# A nanobody against a LytTR family protein

Let's begin with a tyrosine. It sits on a strand of our target, a LytTR family DNA-binding domain-containing protein from Spirosomataceae, just past a glutamate, an aspartate and a lysine, so an aromatic ring and both signs of charge share one small patch.

Here is the target: MQLLEQFKVKEEAQRTPAQKQTPAHSISVKSGERILFIPLTDISYFEAEDKYVFLNTTDGKQYLTNYTITNLEEKLPDNFVRVSRSSIVNSHLIKELQKYFNGKYLVVMRDSKITKIETGSTYGDNLKRLMEI

And here is the starting nanobody: QVQLQESGGGLVQPGGSLRLSCAASGSGKNVDRRGWYRQAPGKQRELVAAIRKEGKTKYADSVKGRFTISRDNAKNTVYLQMNSLKPEDTAVYYCTALAEYTQIRYWGQGTQVTVSS

The predicted pose of the binder on its target:
């Protein structure tokens, strides 16, 4: 009798941790009949093109998202830094900053494509944060 | 998985013409959005032209009236006809495809276009 009650408590405790909890540190992307959860550590940068925002992975894949740049800037942790009107970079994956014209920089990413992203002239405060890391 | 192969790049004199081709192969190669981007040394990659399955097109202002994008559904191939070429058109030209069902975007390896002045 006491054994059955111990089994019930043990069973409920095991079920609670196994609930449908999505990882706190991922971005979801719809792909066909699936929802993919892309870990933030696999994301090199986001880039807007017209009304669309693309997620770019470290291995060079590019996914269309349902987010805006503004939504992503609010949603993402602080290591994701907006460097232009159209681009948010993962500062943990910056290989180098190259000096460019008139206070601009090229952000060189540590991804399979060695992506270079030009900074916007009005994003200087965000660039200072990258350099103080 | 979609694979894209560009061809038709080369050296051309100012005022000349080139036709770029981008063949798609692999599963899911019938994608809605196809396009061309270019990247000149020291510059960002920029849109040149895009075409949708229904035939709607978009062009960068710098190429309007000179460049024409088209598609051949039977060959799964997209073309960029480039007329009245200028030295400023010198760049590596990349084709792209967006697989609408998987929302994955693919890129070709690029083809060099050089317009010598």
């Amino acid at each position: 009798m006491q054994l059955l009650e111990q089994f019930k408590v043990k069973e409920e405790a095991q079920r609670t941790p196994a609930q449908k909890q999505t990882p706190a540190h991922s971005i979801s992307v719809k792909s066909g009949e699936r929802i993919l959860f892309i870990p933030l550590t696999d994301i090199s940068y986001f880039e807007a093109e017209d009304k669309y925002v693309f997620l770019n992975t470290t291995d060079g894949k590019q996914y269309l998202t349902n987010y805006t740049i503004t939504n992503l800037e609010e949603k993402l942790p602080d290591n994701f830094v907006r460097v232009s009107r159209s681009s948010i970079v993962n500062s943990h994956l910056i290989k180098e900053l190259q000096k460019y014209f008139n206070g601009k920089y090229l952000v060189v990413m540590r991804d399979s494509k060695i992506t270079k992203i030009e900074t916007g002239s009005t994003y200087g405060d965000n660039l200072k944060r990258l350099m103080e890391i | 998985q979609v694979q894209l192969q560009e061809s038709g790049g080369g050296l051309v004199q100012p005022g000349g013409s080139l036709r770029l081709s981008c063949a798609a192969s692999g599963s899911g190669k019938n994608v809605d959005r196809r396009g061309w981007y270019r990247q000149a040394p020291g510059k960002q990659r920029e849109l040149v032209a895009a075409i949708r399955k229904e035939g709607k097109t978009k062009y960068a202002d710098s190429v309007k009236g000179r460049f024409t994008i088209s598609r051949d559904n039977a060959k799964n191939t997209v073309y960029l006809q480039m007329n009245s070429l200028k030295p400023e058109d010198t760049a590596v030209y990349y084709c792209t495809a967006l697989a609408e069902y998987t929302q994955i975007r693919y890129w070709g390896q690029g083809t060099q276009v050089t317009v010598s002045s």

Numbering runs sequentially along each chain, with no antibody scheme. The structures are predictions, and every shift in binding is a computer model's estimate from them, with nothing measured. At each step we change the nanobody and compare it with the parent sequence, the best design so far.

## CDR3 along the target's strand

We start with Q103R. The binder's Gln103 lies against the target's Leu64, and their backbones hydrogen-bond. Predicted affinity increases sharply, and this becomes the parent sequence. Arginine keeps those contacts and adds hydrogen bonds to the target's Asn66 and Leu64 backbone, which probably explains the gain.

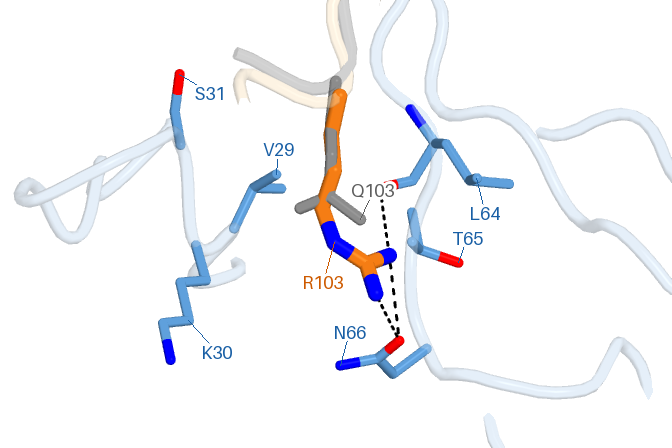
Q103R near the target's Leu64 and Asn66, with the old side chain gray, the new one orange and target residues blue. Dashes in these pictures mark polar contacts in a single prediction; the discussion ignores those that don't recur across predictions.

Now R103N shortens the arginine that reaches Leu64 and Asn66. Predicted affinity holds level, so arginine stays. Asparagine loses Asn66 but finds the backbone of the target's Lys30. The extra hydrogen bonding may therefore matter more than the positive charge.

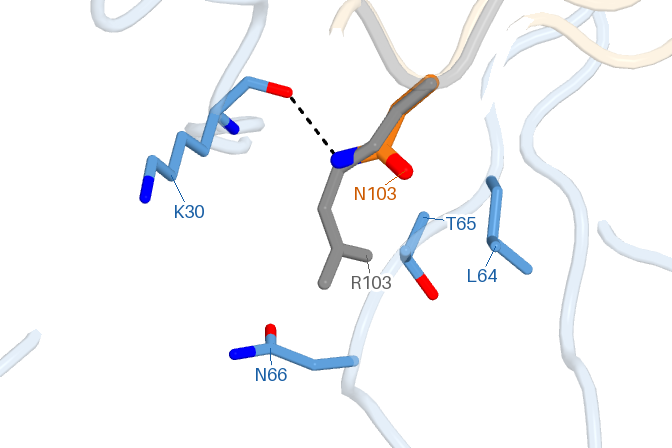
R103N among the target's Lys30, Leu64 and Asn66.

Next door, I104Q replaces an isoleucine resting on the target's Tyr63. There is little difference in predicted affinity, and we keep isoleucine. Glutamine rests on the same ring, suggesting that this contact tolerates a neutral polar side chain.

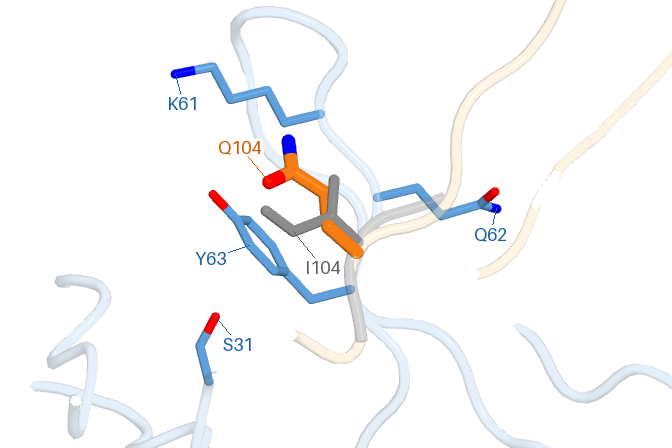
I104Q beside the target's Gln62 and Tyr63.

Then come Y101R and R105L together. The binder's Tyr101 touches the target's Gly32 and bonds to its backbone. Arg105 forms a salt bridge with the target's Glu49, touches Phe54 and Gln62, and pairs with the Gln62 backbone. Predicted affinity decreases steeply, and the pair is dropped. The model cannot place this variant reliably, so the contacts offer no explanation.

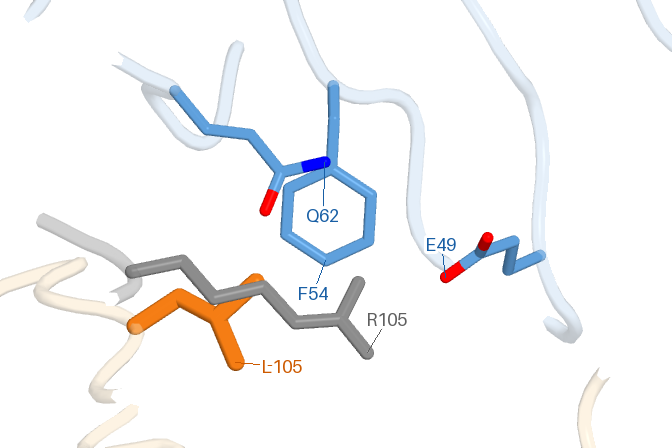
R105L with the target's Glu49, Phe54 and Gln62.

## The CDR loops across the site

Take R33V with Y101L. In CDR1, Arg33 leans on our opening tyrosine, the target's Tyr52, while the binder's Tyr101 covers Gly32. We see a decrease in predicted affinity and keep the parent sequence. Valine makes no lasting contact, whereas leucine still holds Gly32. The shorter reach at 33 is a plausible cause, though losing the ring at 101 could contribute.

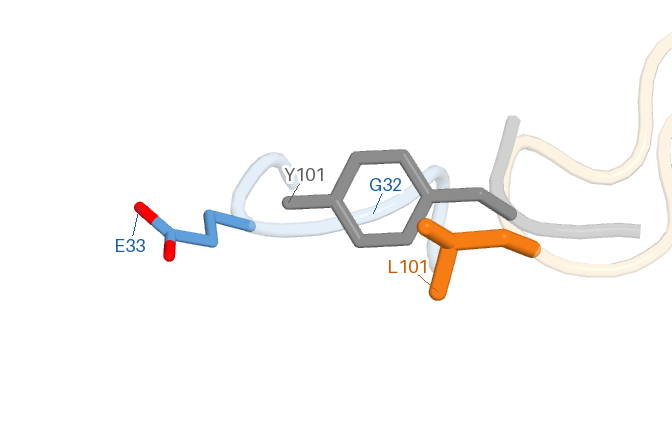
Y101L beside the target's Gly32 and Glu33.

The next step combines K58I and I104D. Lys58, in CDR2, forms a salt bridge with the target's Asp50, and Ile104 sits on its Tyr63. Predicted affinity decreases heavily, so neither is kept. No dependable binding arrangement emerges. Breaking a charge pair could be costly, as could pressing a carboxylate against a ring, but we cannot separate the two.

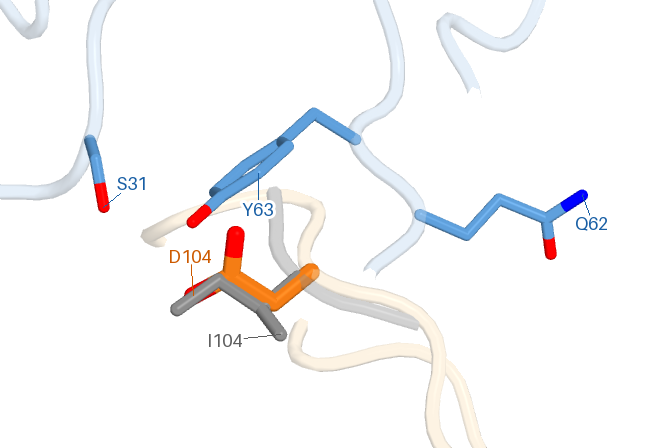
I104D, laid onto the earlier design's pose, near the target's Gln62 and Tyr63.

Consider D32L with Y101F. The binder's Asp32 has no consistent partner, and Tyr101 lies over the target's Gly32. Predicted affinity increases, and both changes enter the parent sequence. Leucine grazes the target's Tyr52 and Leu64, phenylalanine extends its contact to Glu33, and the binder's Leu98 now meets that tyrosine too. A more nonpolar surface seems to suit this region, though the credit belongs to the pair.

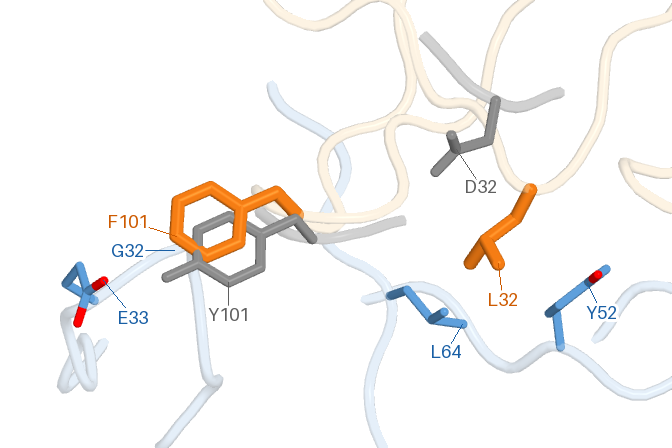
Y101F and D32L with the target's Gly32, Glu33, Tyr52 and Leu64.

What about F101A, which removes the ring covering the target's Gly32 and Glu33? Predicted affinity decreases, and phenylalanine stays. Alanine preserves the backbone hydrogen bond but loses the packing. Glycine has no side chain to shield its backbone, so a flat ring can presumably settle close against it.

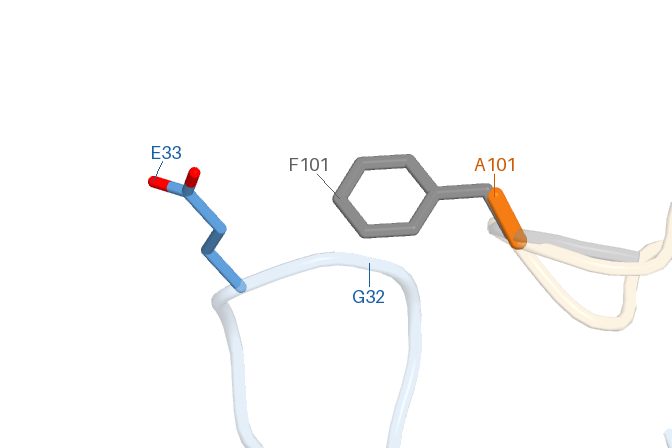
F101A next to the target's Gly32 and Glu33.

With R103Y, we return to the arginine bonded to the target's Leu64 and Asn66. The decrease in predicted affinity is large, and the change is discarded. The model finds no convincing placement. Perhaps a bulky, rigid ring cannot make the hydrogen bonds available to arginine or asparagine.

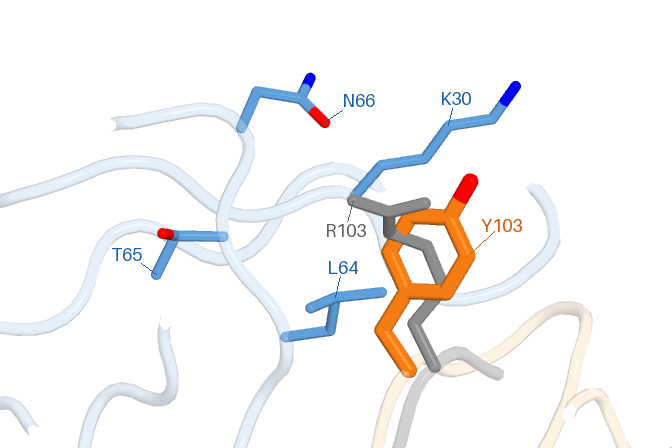
R103Y near the target's Lys30, Leu64 and Asn66.

In CDR2, we pair K53L with K58H. Lys53 has no regular contact, while Lys58 bridges to the target's Asp50. Predicted affinity decreases markedly, and the parent sequence stands. Neither new residue engages the target, and the binder's Gln44 and Leu98 lose contacts as well. Histidine is shorter than lysine and mostly uncharged, so the missing salt bridge is a likely contributor.

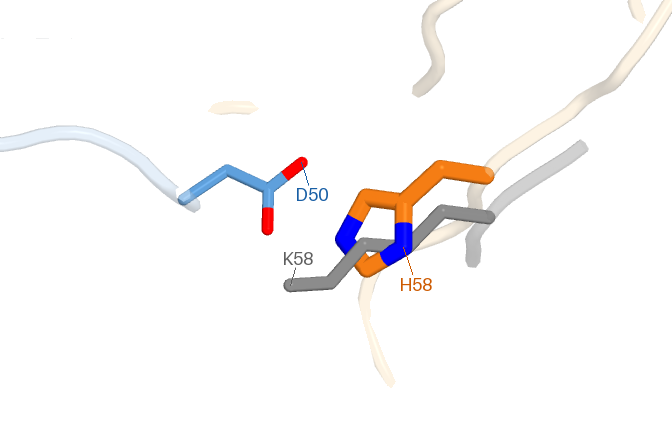
K58H and the target's Asp50.

Back in CDR3, we have F101G and R103M. The phenylalanine covers the target's Gly32 and Glu33, and the arginine holds Leu64 and Asn66. Again predicted affinity decreases sharply, and we keep neither. There is no trustworthy complex to inspect. Still, glycine removes the ring and loosens the loop, while methionine lacks arginine's hydrogen-bond donors, and either could matter.

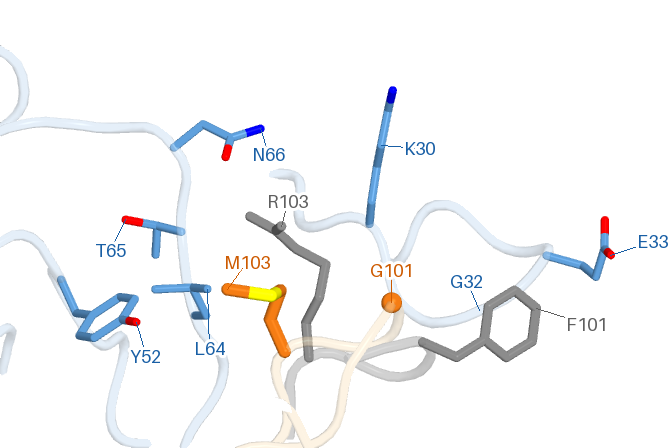
R103M and F101G, laid onto the earlier design's pose, near the target's Gly32, Glu33, Leu64 and Asn66.

Now T102I comes with I104Y. Thr102 hydrogen-bonds through its backbone to the target's Ser31, and Ile104 touches Tyr63. A large decrease in predicted affinity rules the pair out. The Ser31 bond survives and the new tyrosine spreads across the target's Lys61, Gln62 and Tyr63, but the binder's Phe101 loses Glu33. The added bulk may displace the loop, although the contacts do not really account for so large a drop.

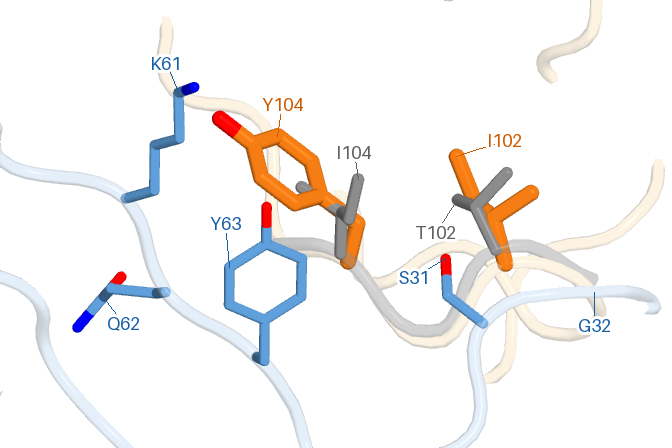
I104Y and T102I with the target's Ser31, Lys61, Gln62 and Tyr63.

## Around the target's Tyr52 and Glu49

Here we combine L32F and L98D. The binder's Leu32 only brushes the target's Tyr52 and Leu64, while Leu98 sits against both and against Phe54. Predicted affinity is essentially unchanged, so both leucines remain. Phenylalanine makes fuller contact with Tyr52 and Leu64, and aspartate only skims the patch. A gain at one position may be masking a loss at the other.

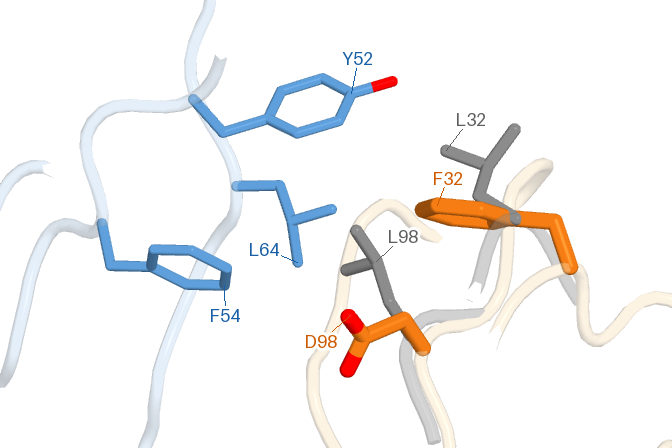
L98D and L32F at the target's Tyr52, Phe54 and Leu64.

Next are R52Y and T57I, both in CDR2. The binder's Arg52 lies against the target's Lys51, positive beside positive, and Thr57 has no stable contact. Predicted affinity increases, and we carry both forward. The new tyrosine hydrogen-bonds to the target's Asp50 and lies against its Lys51 and Tyr52, while isoleucine stays clear of the interface. Trading repulsion for packing is the likely benefit, though neither change is tested alone.

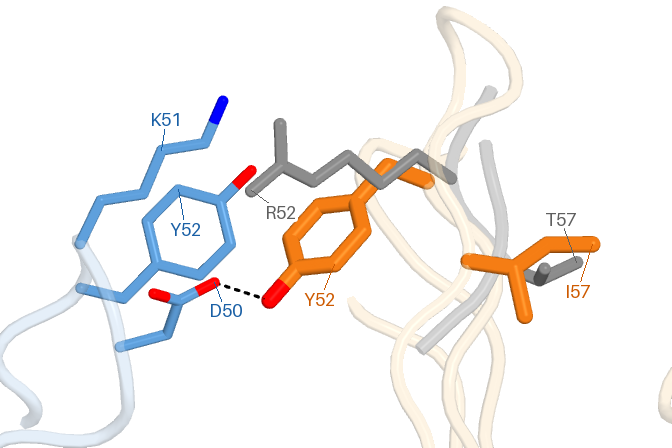
R52Y and T57I with the target's Asp50, Lys51 and Tyr52.

We follow with Y52H and E54Y. The binder's Tyr52 has the contacts we just saw, and its Glu54 forms a salt bridge with the target's Lys51. This time predicted affinity decreases, and the parent sequence is retained. Histidine hardly reaches the target's Tyr52, and the tyrosine at 54 finds no steady partner. Giving up both holds on Lys51 probably outweighs new contacts elsewhere, including a bridge from the binder's Arg33 to Asp50.

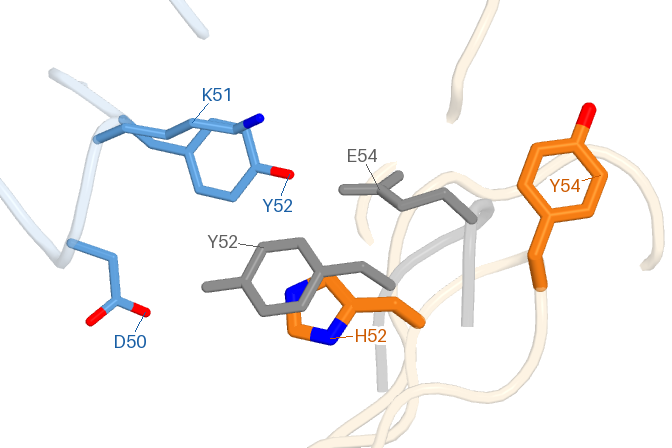
Y52H and E54Y near the target's Asp50, Lys51 and Tyr52.

Y52H appears again, now with T102G. The tyrosine touches the target's Asp50, Lys51 and Tyr52, and the threonine's backbone bonds to Ser31. Predicted affinity decreases strongly, and both changes are set aside. Histidine keeps Asp50 and the target's tyrosine but misses Lys51, while glycine keeps the Ser31 bond. A smaller ring and a floppier CDR3 may both contribute, but the contacts leave the size of the loss unexplained.

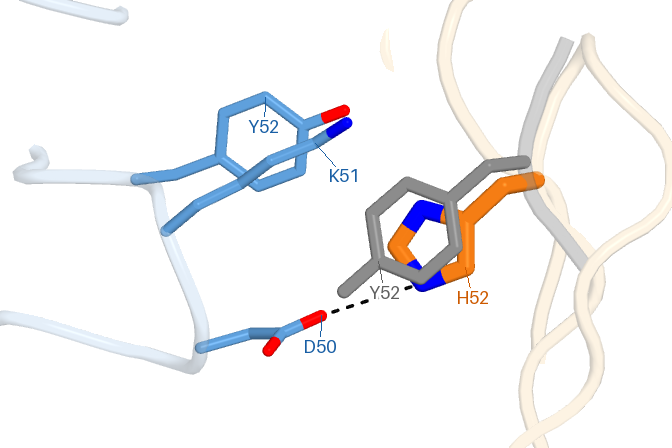
Y52H beside the target's Asp50, Lys51 and Tyr52.

Now take R105N by itself. Arg105 bridges to the target's Glu49, touches Phe54 and Gln62, and pairs with the Gln62 backbone. Predicted affinity increases, giving us a new parent sequence. Asparagine gives up Glu49 and Phe54, keeps its hold on Gln62 and adds a hydrogen bond to it, while the binder's Tyr37 now packs against Glu49. A compact polar group seems to fit well here, and the salt bridge appears dispensable.

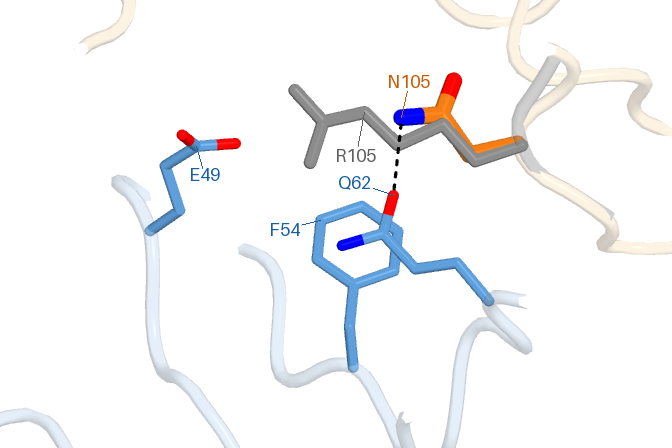
R105N among the target's Glu49, Phe54 and Gln62.

With R33F, we change an arginine that by now both bridges to the target's Glu49 and leans on its Tyr52. Predicted affinity stays about where it is, and arginine remains. Phenylalanine keeps the tyrosine contact, but the salt bridge goes, as does the hydrogen bond from the binder's Tyr37 to Glu49. New packing by the binder's Leu32 and Asn105 may compensate.

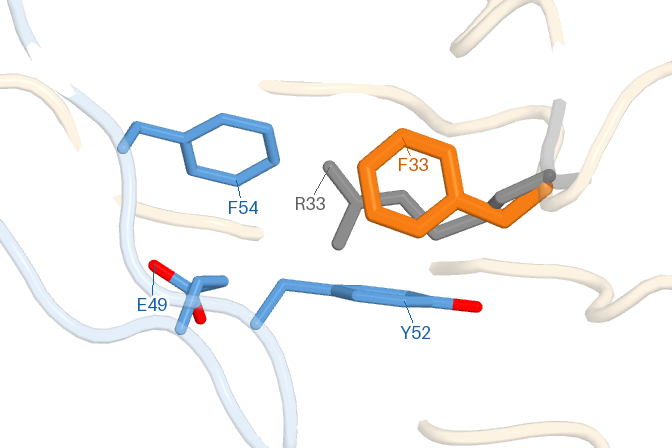
R33F with the target's Glu49, Tyr52 and Phe54.

## The whole interface

The best design carries D32L, R52Y, T57I, Y101F, Q103R and R105N. Its predicted affinity is far above the starting nanobody's, and its interface is modelled with confidence.

Here is its sequence: QVQLQESGGGLVQPGGSLRLSCAASGSGKNVLRRGWYRQAPGKQRELVAAIYKEGKIKYADSVKGRFTISRDNAKNTVYLQMNSLKPEDTAVYYCTALAEFTRINYWGQGTQVTVSS

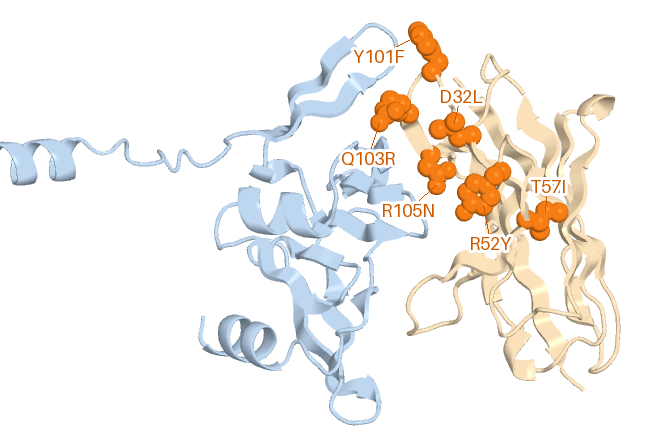
The final complex, with the target pale blue, the binder pale orange and side chains that differ from the start as orange spheres.

So what does this target want? The predictions favor a CDR3 whose backbone hydrogen-bonds to the target's Ser31, Gly32, Gln62 and Leu64. On that loop, they favor a ring at 101, a side chain that adds hydrogen bonds at 103, either arginine or asparagine, and asparagine at 105. Position 104 accepts isoleucine or glutamine against the target's Tyr63.

The target's Tyr52, Phe54 and Leu64 appear to welcome nonpolar packing from binder positions 32 and 98, with arginine or phenylalanine at 33 reaching the tyrosine. In CDR2, the preferred design puts tyrosine at 52, Glu54 opposite the target's Lys51 and Lys58 opposite its Asp50. The framework contributes too, with Tyr37 on the target's Glu49, Gln44 near its Glu118 and Trp107 on its Gln62.

The predictions argue against alanine at 101 and tyrosine at 103. Less directly, since these changes come in pairs, they discourage a positive charge beside the target's Lys51, losing the CDR2 salt bridges, histidine at 52, glycine at 101 or 102, and aspartate or tyrosine at 104.